Target, a DICT sensory domain-containing protein from Nocardioides (possibly just one domain of it): MPDATPFESLSRHAAVRRSRKADLLSVSRSIELSFMGEGAATVYVCLQHVDFLTATTVRTYDRMARFGTRVHVYGVGVRSRTDLRDLFTLHDVSPRSPLAYEWNVLILGSRVTTALAAREEAPLPGTRGGDADRRFAFLTTTDPHDVRFAAAALSADAFVA

Starting design, a 63-residue minibinder: MSTSDRRFIKLIQRSAQLFRDGVDDPLARAQRLVDEAAGDFSDEDVAELRQLVRVFDIAHRYQ

Structure prediction before any mutation:
């Protein structure tokens, strides 16, 4: 049986909401910046595609990594970023995998856990498909059992191309 | 995106910012933000927001 993605597993236990990319980025940043100095964490980030591994995103996770946080990055083509091999563990995802449509941030901190899990939705009829208008179903959770379960599927390389 | 979803996101953003801004007693201030908005949300949503605020507090104190 195929492993559930983080969004699939977590959506069974948390309320699912909707947002556009810009608002979801605000949630993602609020969570990420809260853990900037956490030195004993492990972070799993699914960001869909290497195009979304922007300079700003790299700086955020680089800072976490420099304080000792282990950072795992999943997305289509992310291993092409050979400049990041010493900072992060990079995992290519098949573009046909459901994980390729997910934006997840799973933080396994030394004392607490937090997750954002999101899946991109088809554009609404009659709307442009611009990046800012991309729509997501999303959830947040702090439940350590649920977050660790979702992270276990990623750490087992269930989605690696 | 519903008005409720937008308000939920805004509370997360504002709550996290209180800890980053170094305001006095950021936990109490973030709890007050959630309490003042509680009438806009289900009990389950309020519980989730309170848990996020608690997580932000713990993360802030142990950095």
């Amino acid at each position: 049986m195929p492993d559930a993605t983080p969004f699939e597993s977590l959506s069974r236990h948390a309320a699912v909401r909707r947002s556009r990319k810009a608002d979801l980025l605000s949630v993602s940043r609020s969570i990420e910046l809260s853990f900037m100095g956490e030195g004993a964490a492990t972070v799993y980030v699914c960001l869909q595609h290497v195009d979304f591994l922007t300079a700003t995103t790299v700086r955020t996770y680089d800072r976490m990594a420099r304080f000792g946080t282990r950072v795992h990055v999943y997305g289509v083509g992310v291993r092409s970023r050979t400049d990041l091999r010493d900072l992060f563990t990079l995992h290519d995802v098949s573009p046909r995998s459901p994980l390729a449509y997910e934006w997840n941030v799973l933080i396994l901190g030394s004392r607490v856990t937090t997750a954002l899990a999101a899946r991109e939705e088809a554009p609404l009829p009659g709307t442009r498909g611009g990046d800012a208008d991309r729509r997501f179903a999303f959830l947040t959770t702090t439940d350590p059992h649920d977050v660790r379960f979702a992270a276990a599927a990623l750490s087992a390389d269930a989605f690696v191309a | 995106m519903s008005t409720s979803d937008r308000r939920f996101i805004k509370l997360i953003q504002r709550s996290a910012q209180l800890f980053r801004d170094g305001v006095d007693d950021p936990l109490a201030r973030a709890q007050r933000l959630v309490d003042e908005a509680a009438g806009d949300f289900s009990d389950e949503d309020v519980a989730e927001l309170r848990q996020l605020v608690r997580v932000f507090d713990i993360a802030h104190r142990y950095q």

The site spans a target helix (D23 to S34), strand residues including R17, F138 and T140, and loop residues including F35, R111 and V112. The binder meets it mainly with helices 1 and 3. All structures and effects here come from computation, with nothing measured at the bench. Each mutant is compared with the parent, meaning the best design so far.

## Mutant 1

F8Q is predicted to be strongly deleterious. In the parent, helix 1 lays F8 against target R17, whereas the mutant cannot be placed reliably. Arginine offers a flat, partly greasy surface, which probably suits a ring better than a polar amide.

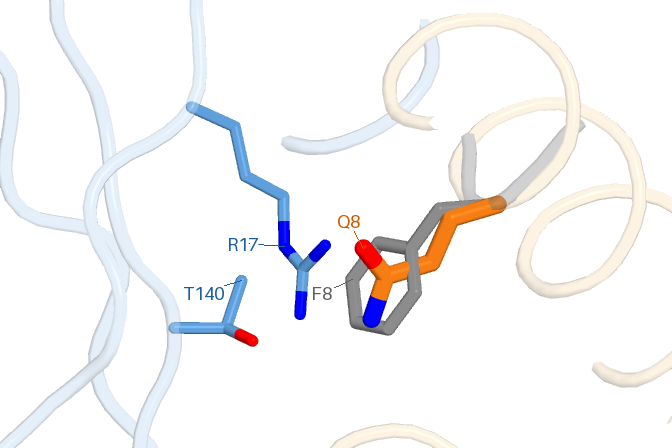
F8Q near target R17 and T140, with the old side chain gray, the new one orange and target residues blue, as in all close-ups. Throughout, dashed lines are the polar contacts of just the one model drawn; the text goes by what most predictions agree on, which may be fewer bonds.

## Mutant 2

D5W, D45W, E48H and Q51H together give a large predicted loss. Binder D5, D45 and E48 all engage target R17, the last two through salt bridges, while Q51 only grazes target T142. No dependable complex emerges. Stripping the acids from around an arginine while adding bulk is a plausible cause, but no single edit can be blamed.

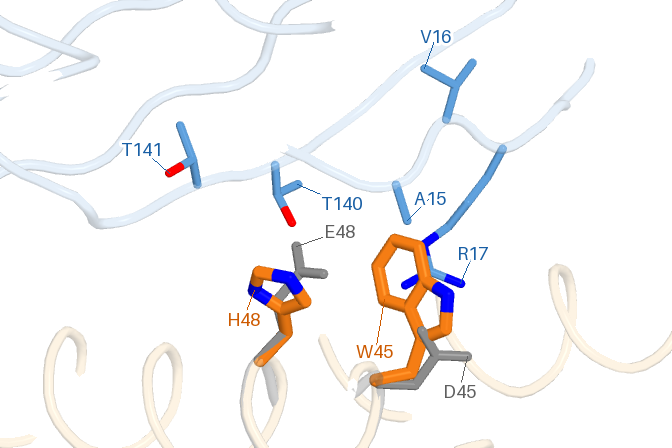
E48H and D45W near target A15, R17 and T140.

## Mutant 3

F8L is a much poorer predicted binder, with no trustworthy binding mode. Leucine keeps the position hydrophobic yet fares badly, as glutamine does, suggesting that the flat aromatic shape matters against target R17.

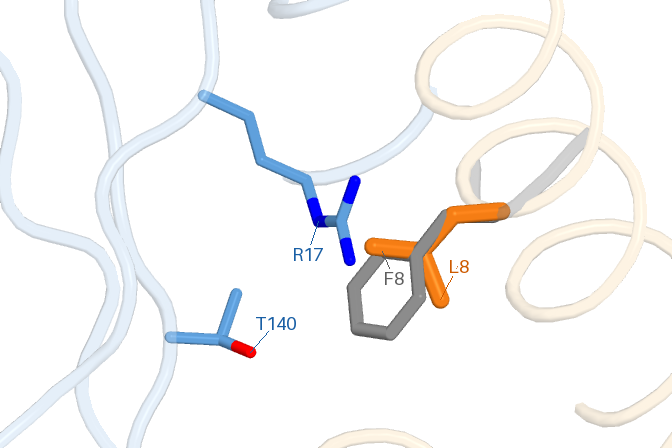
F8L near target R17 and T140.

## Mutant 4

A59K is expected to hurt badly. The parent's A59, on helix 3, rests against target F35, and with lysine the binder's placement becomes uncertain. A positive charge may be unwelcome beside the hydrophobic target residues F35 and V112.

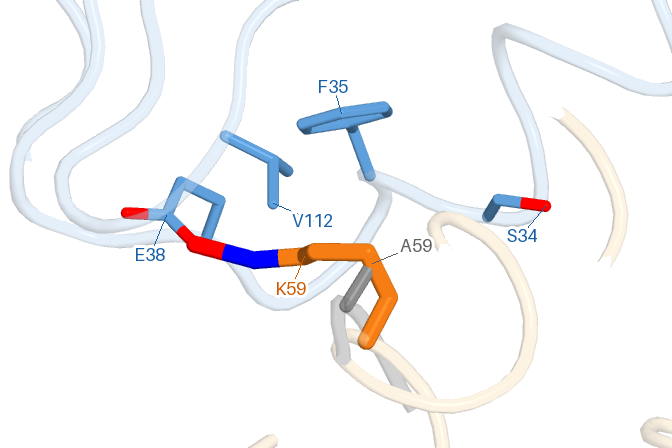
A59K near target S34, F35, E38 and V112.

## Mutant 5

For I12T, V55I, F56H and I58V, the predicted effect is strongly negative. Binder I12 only brushes the target, but V55 contacts target F35, V112 and T142, F56 covers target S34, and I58 meets target R111 and V112. The mutant yields no reliable pose. Reshaping so much nonpolar surface may spoil the fit, though the edits cannot be separated.

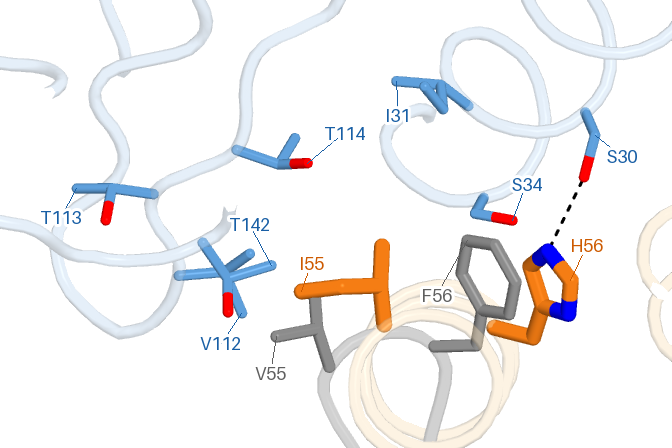
V55I and F56H near target S30, S34, V112 and T142.

## Mutant 6

Q13N is predicted to be beneficial. On helix 1, Q13 hydrogen-bonds to target S26. N13 keeps that bond, packs against the same serine and adds a hydrogen bond to target S30, while binder I12 settles onto target V27. The shorter amide seems to fit between serines one helical turn apart, perhaps letting the helices sit closer. This becomes the parent.

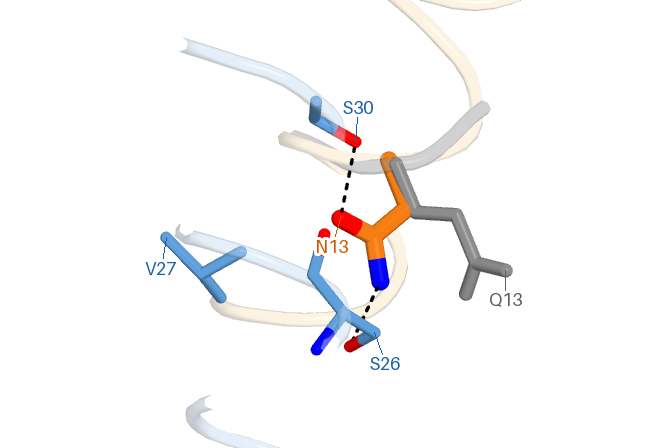
Q13N near target S26, V27 and S30.

## Mutant 7

F56I brings a large predicted loss. The ring of F56 lies over target S34, and with isoleucine no convincing complex forms in the model. A shorter, branched side chain probably cannot cover the same patch.

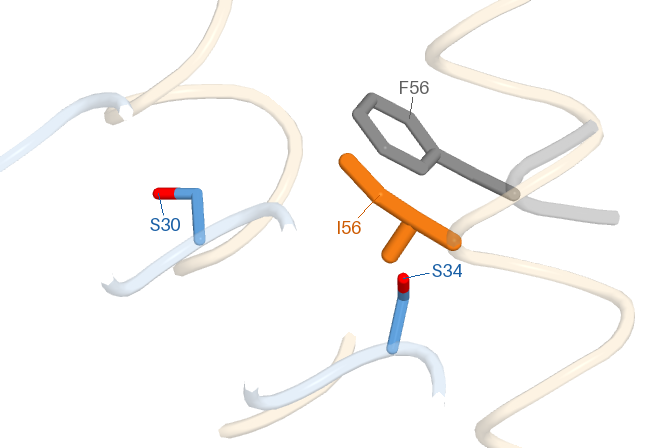
F56I near target S30 and S34.

## Mutant 8

Combining M1R, I9M, R20T and I58L makes a far poorer predicted binder. In the parent, M1 touches target R18, S19 and D23, I9 sits among target D23, V27 and F138, R20 leans on target L33, and I58 on target R111 and V112. With packing altered right across the interface, the pose becomes unreliable and the cause cannot be narrowed down.

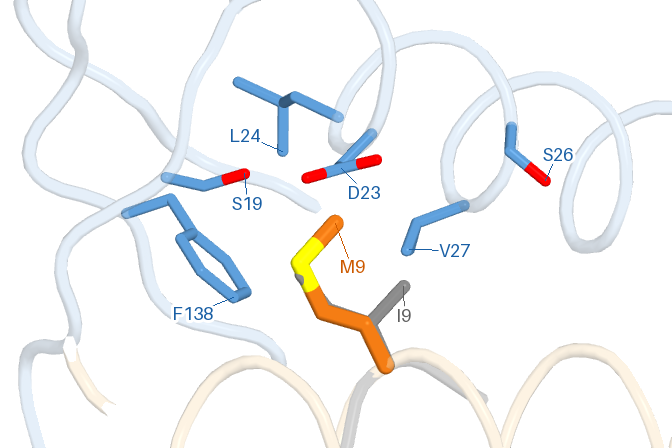
I9M near target D23, V27 and F138.

## Mutant 9

D5N, N13D, A16E and Y62R are jointly predicted to be very deleterious. They alter the binder's contacts with target R17 and R18 (D5), S26 and S30 (N13), S30 (A16) and R111 (Y62), leaving no credible pose. Crowding acids against the serines, or pointing arginine at arginine, could each be costly.

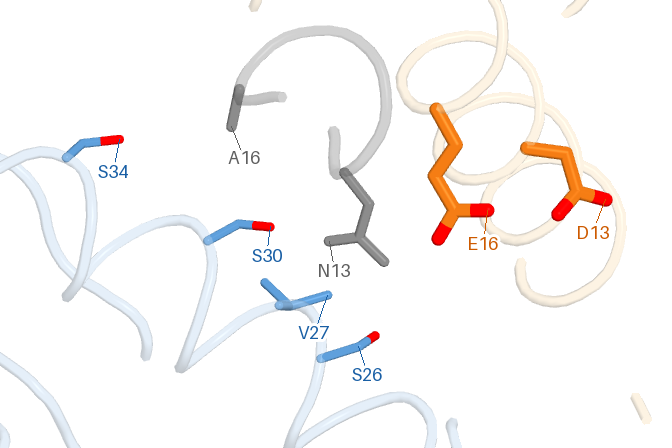
N13D and A16E near target S26, V27, S30 and S34.

## Mutant 10

E44D is predicted to be neutral. Neither acid makes a lasting target contact from this spot on helix 3, so shortening it plausibly matters little. The parent keeps E44.

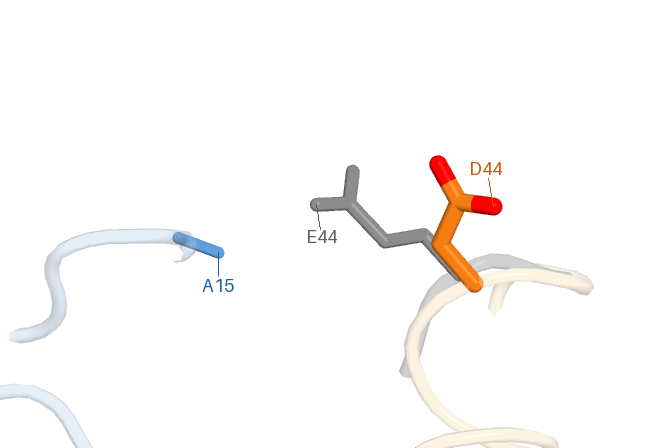
E44D near target A15.

## Mutant 11

The predicted effect of I58T is sharply negative. T58 still meets target R111 and V112, but binder M1 loses target D23, and binder Q63 loses its hydrogen bond to the backbone of target G37. Threonine is smaller and more polar, so it probably buries less greasy surface against the same partners.

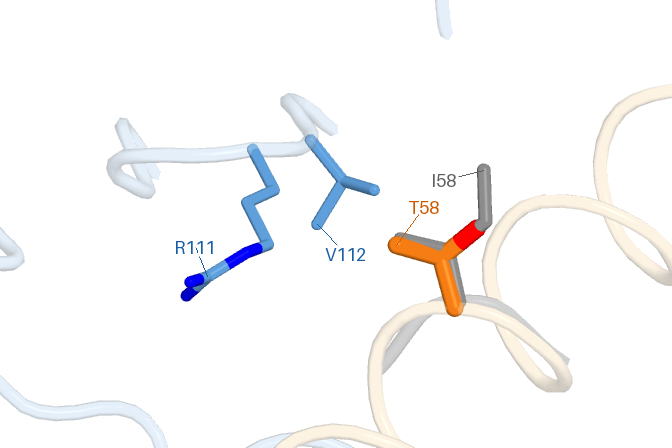
I58T near target R111 and V112.

## Mutant 12

F56Y is expected to hurt considerably. Y56 lies on target S34 just as F56 does, so the contacts do not explain the drop. Taken with F56I, it suggests a snug site that wants a ring but cannot accommodate an extra hydroxyl.

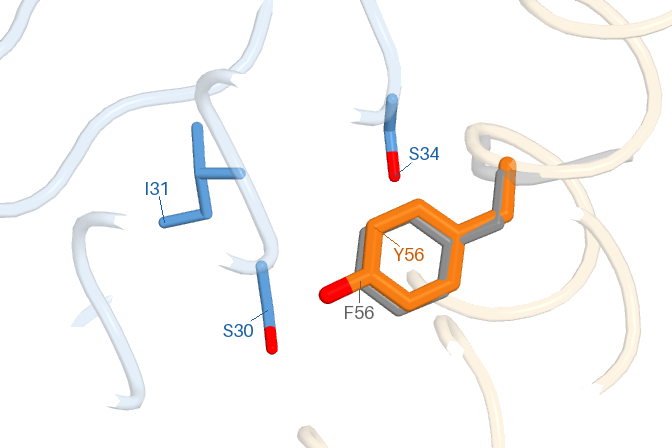
F56Y near target S30, I31 and S34.

## Mutant 13

S2D, R20K, S42T and Y62F add up to a large predicted loss. Binder positions 2 and 42 have no stable target contact before or after, K20 still touches target L33, and F62 still touches target R111. Only the hydrogen bond from binder Q63 to target G37 disappears, which hardly accounts for so large an effect.

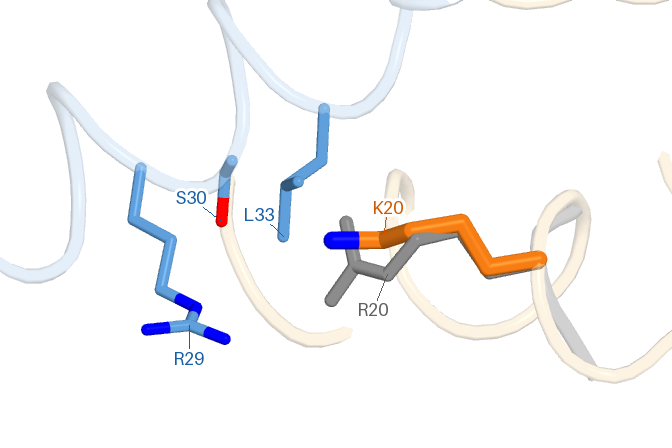
R20K near target R29, S30 and L33.

## Mutant 14

With M1Q, I12M, L52A and Y62K, the design is a much poorer predicted binder. The original residues pack against target R18, S19 and D23 (M1), V27 (I12), T142 (L52) and R111 (Y62). The mutant's position on the target is unresolved. L52A could leave a cavity and K62 could repel target R111, but neither is tested alone.

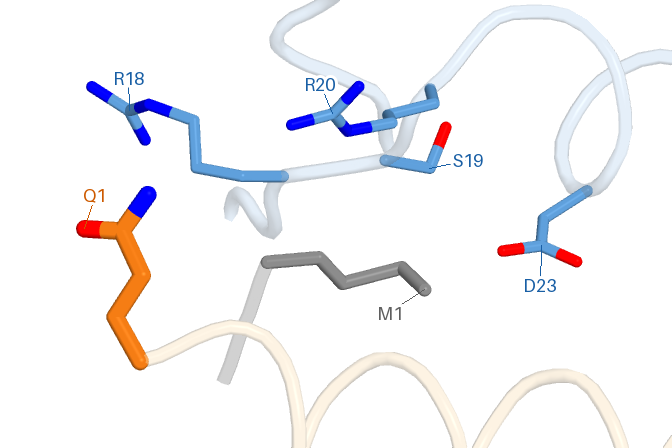
M1Q near target R18, S19 and D23.

## Mutant 15

D45A is expected to help. It trades a salt bridge with target R17 for a faint touch, and binder Q63 also loses its hydrogen bond to target G37, so the contacts alone do not explain the gain. Binder E48 already pairs with that arginine, which may make D45 dispensable, and alanine favors a helix more than aspartate does. D45A is carried forward.

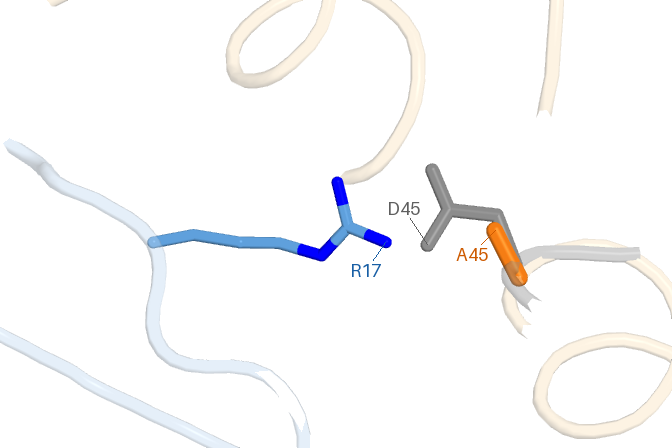
D45A near target R17.

## Mutant 16

Q51R leaves predicted binding essentially unchanged. Both side chains merely skim target T142, suggesting a position at the rim with space for a long polar residue. Q51 stays.

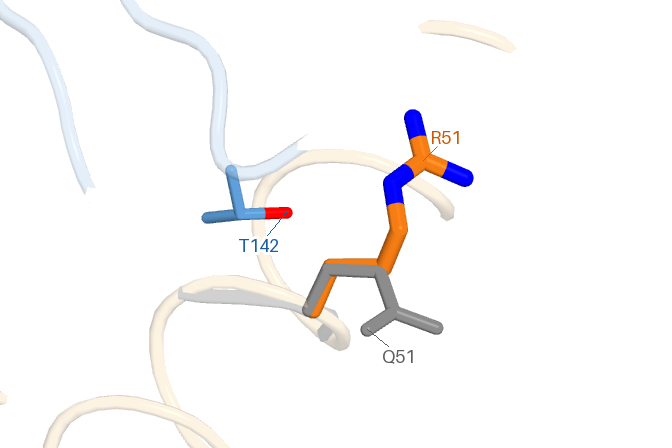
Q51R near target T142.

## Mutant 17

F41L, E44A, A59Q and Y62Q together produce a predicted gain. Binder positions 41 and 44 remain without lasting target contacts. Where A59 touches only target F35, Q59 also reaches S34 and V112, and position 62 swaps packing on target R111 for a hydrogen bond to target E38. Elsewhere, binder F8 gains target F138, binder Q63 shifts from target G37 to M36, and binder V55 loses target F35.

Given A59K, position 59 seems to accept a longer side chain if it is uncharged. Still, the credit belongs to the group, and all four edits enter the parent.

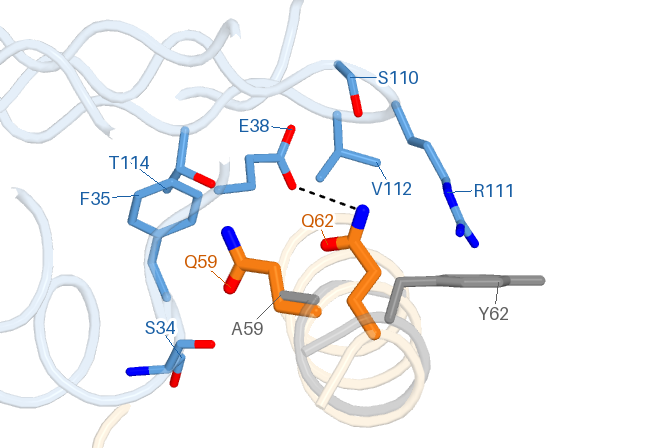
A59Q and Y62Q near target S34, F35, E38, R111 and V112.

## Mutant 18

A45Y is predicted to be deleterious. Y45 packs on target R17, which alanine hardly reaches, binder E48 gains a hydrogen bond and packing with target T140, and binder Q51 meets target T142. Binder Q63 loses target M36. The added contacts do not explain the loss, but as with D45, closer engagement of the arginine from here does not seem to pay.

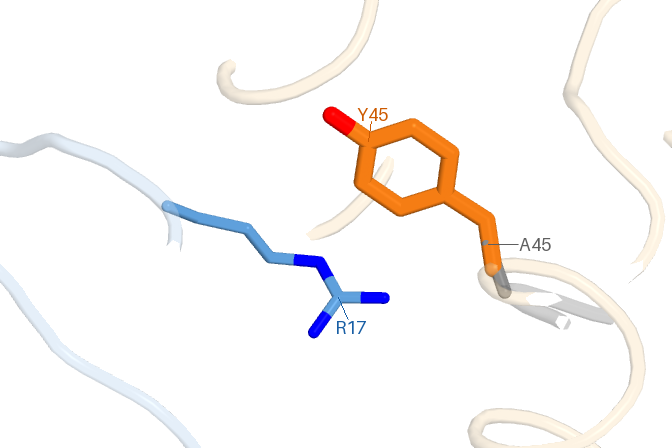
A45Y near target R17.

## Mutant 19

D5Q has a strongly negative predicted effect. Like D5, Q5 packs on target R17 and hydrogen-bonds to the backbone of target R18. Binder V55 regains target F35, but binder M1, Q59 and Q63 lose target R18, S34 and M36, respectively. A short, negative side chain probably suits these arginines better than a longer neutral one.

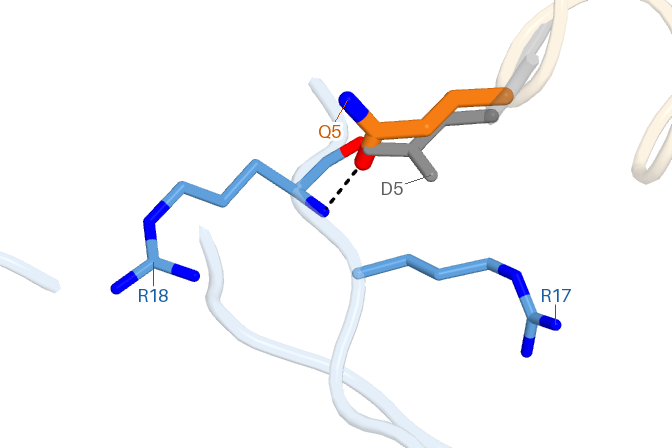
D5Q near target R17 and R18.

## What this target wants

The best design is mutant 17, which carries Q13N, F41L, E44A, D45A, A59Q and Y62Q. It is a far better predicted binder than the start, with a confidently modelled interface.

Final sequence: MSTSDRRFIKLINRSAQLFRDGVDDPLARAQRLVDEAAGDLSDAAVAELRQLVRVFDIQHRQQ

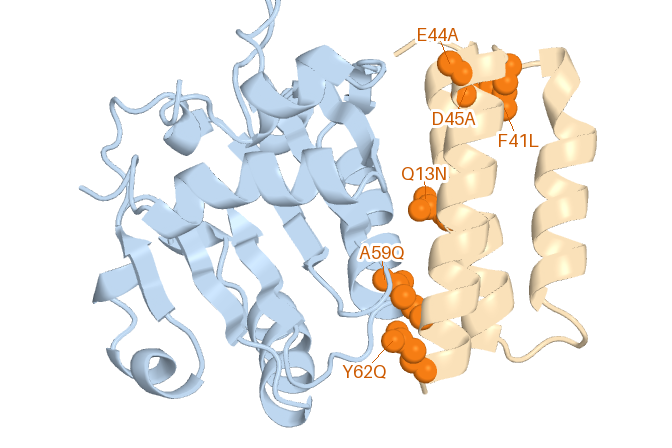
The final complex, with the target pale blue, the binder pale orange and side chains that differ from the start as orange spheres.

Around target R17, the predictions favor aspartate at binder position 5, phenylalanine at 8 and alanine at 45, with E48 supplying the salt bridge. Along the target helix, they favor asparagine at 13 for target S26 and S30, and phenylalanine at 56 over target S34. Against target R111 and V112, they favor hydrophobic isoleucine at 58. Neutral glutamines at 59 and 62 suit the target's S34 to E38 stretch, though their support comes from a combined change. Binder I9, I12, L52 and V55 provide further nonpolar packing, but none is tested alone.

The predictions argue against even conservative swaps at binder F8 and F56, and against glutamine at 5, threonine at 58, lysine at 59 and tyrosine at 45. Positions 44 and 51 appear more forgiving.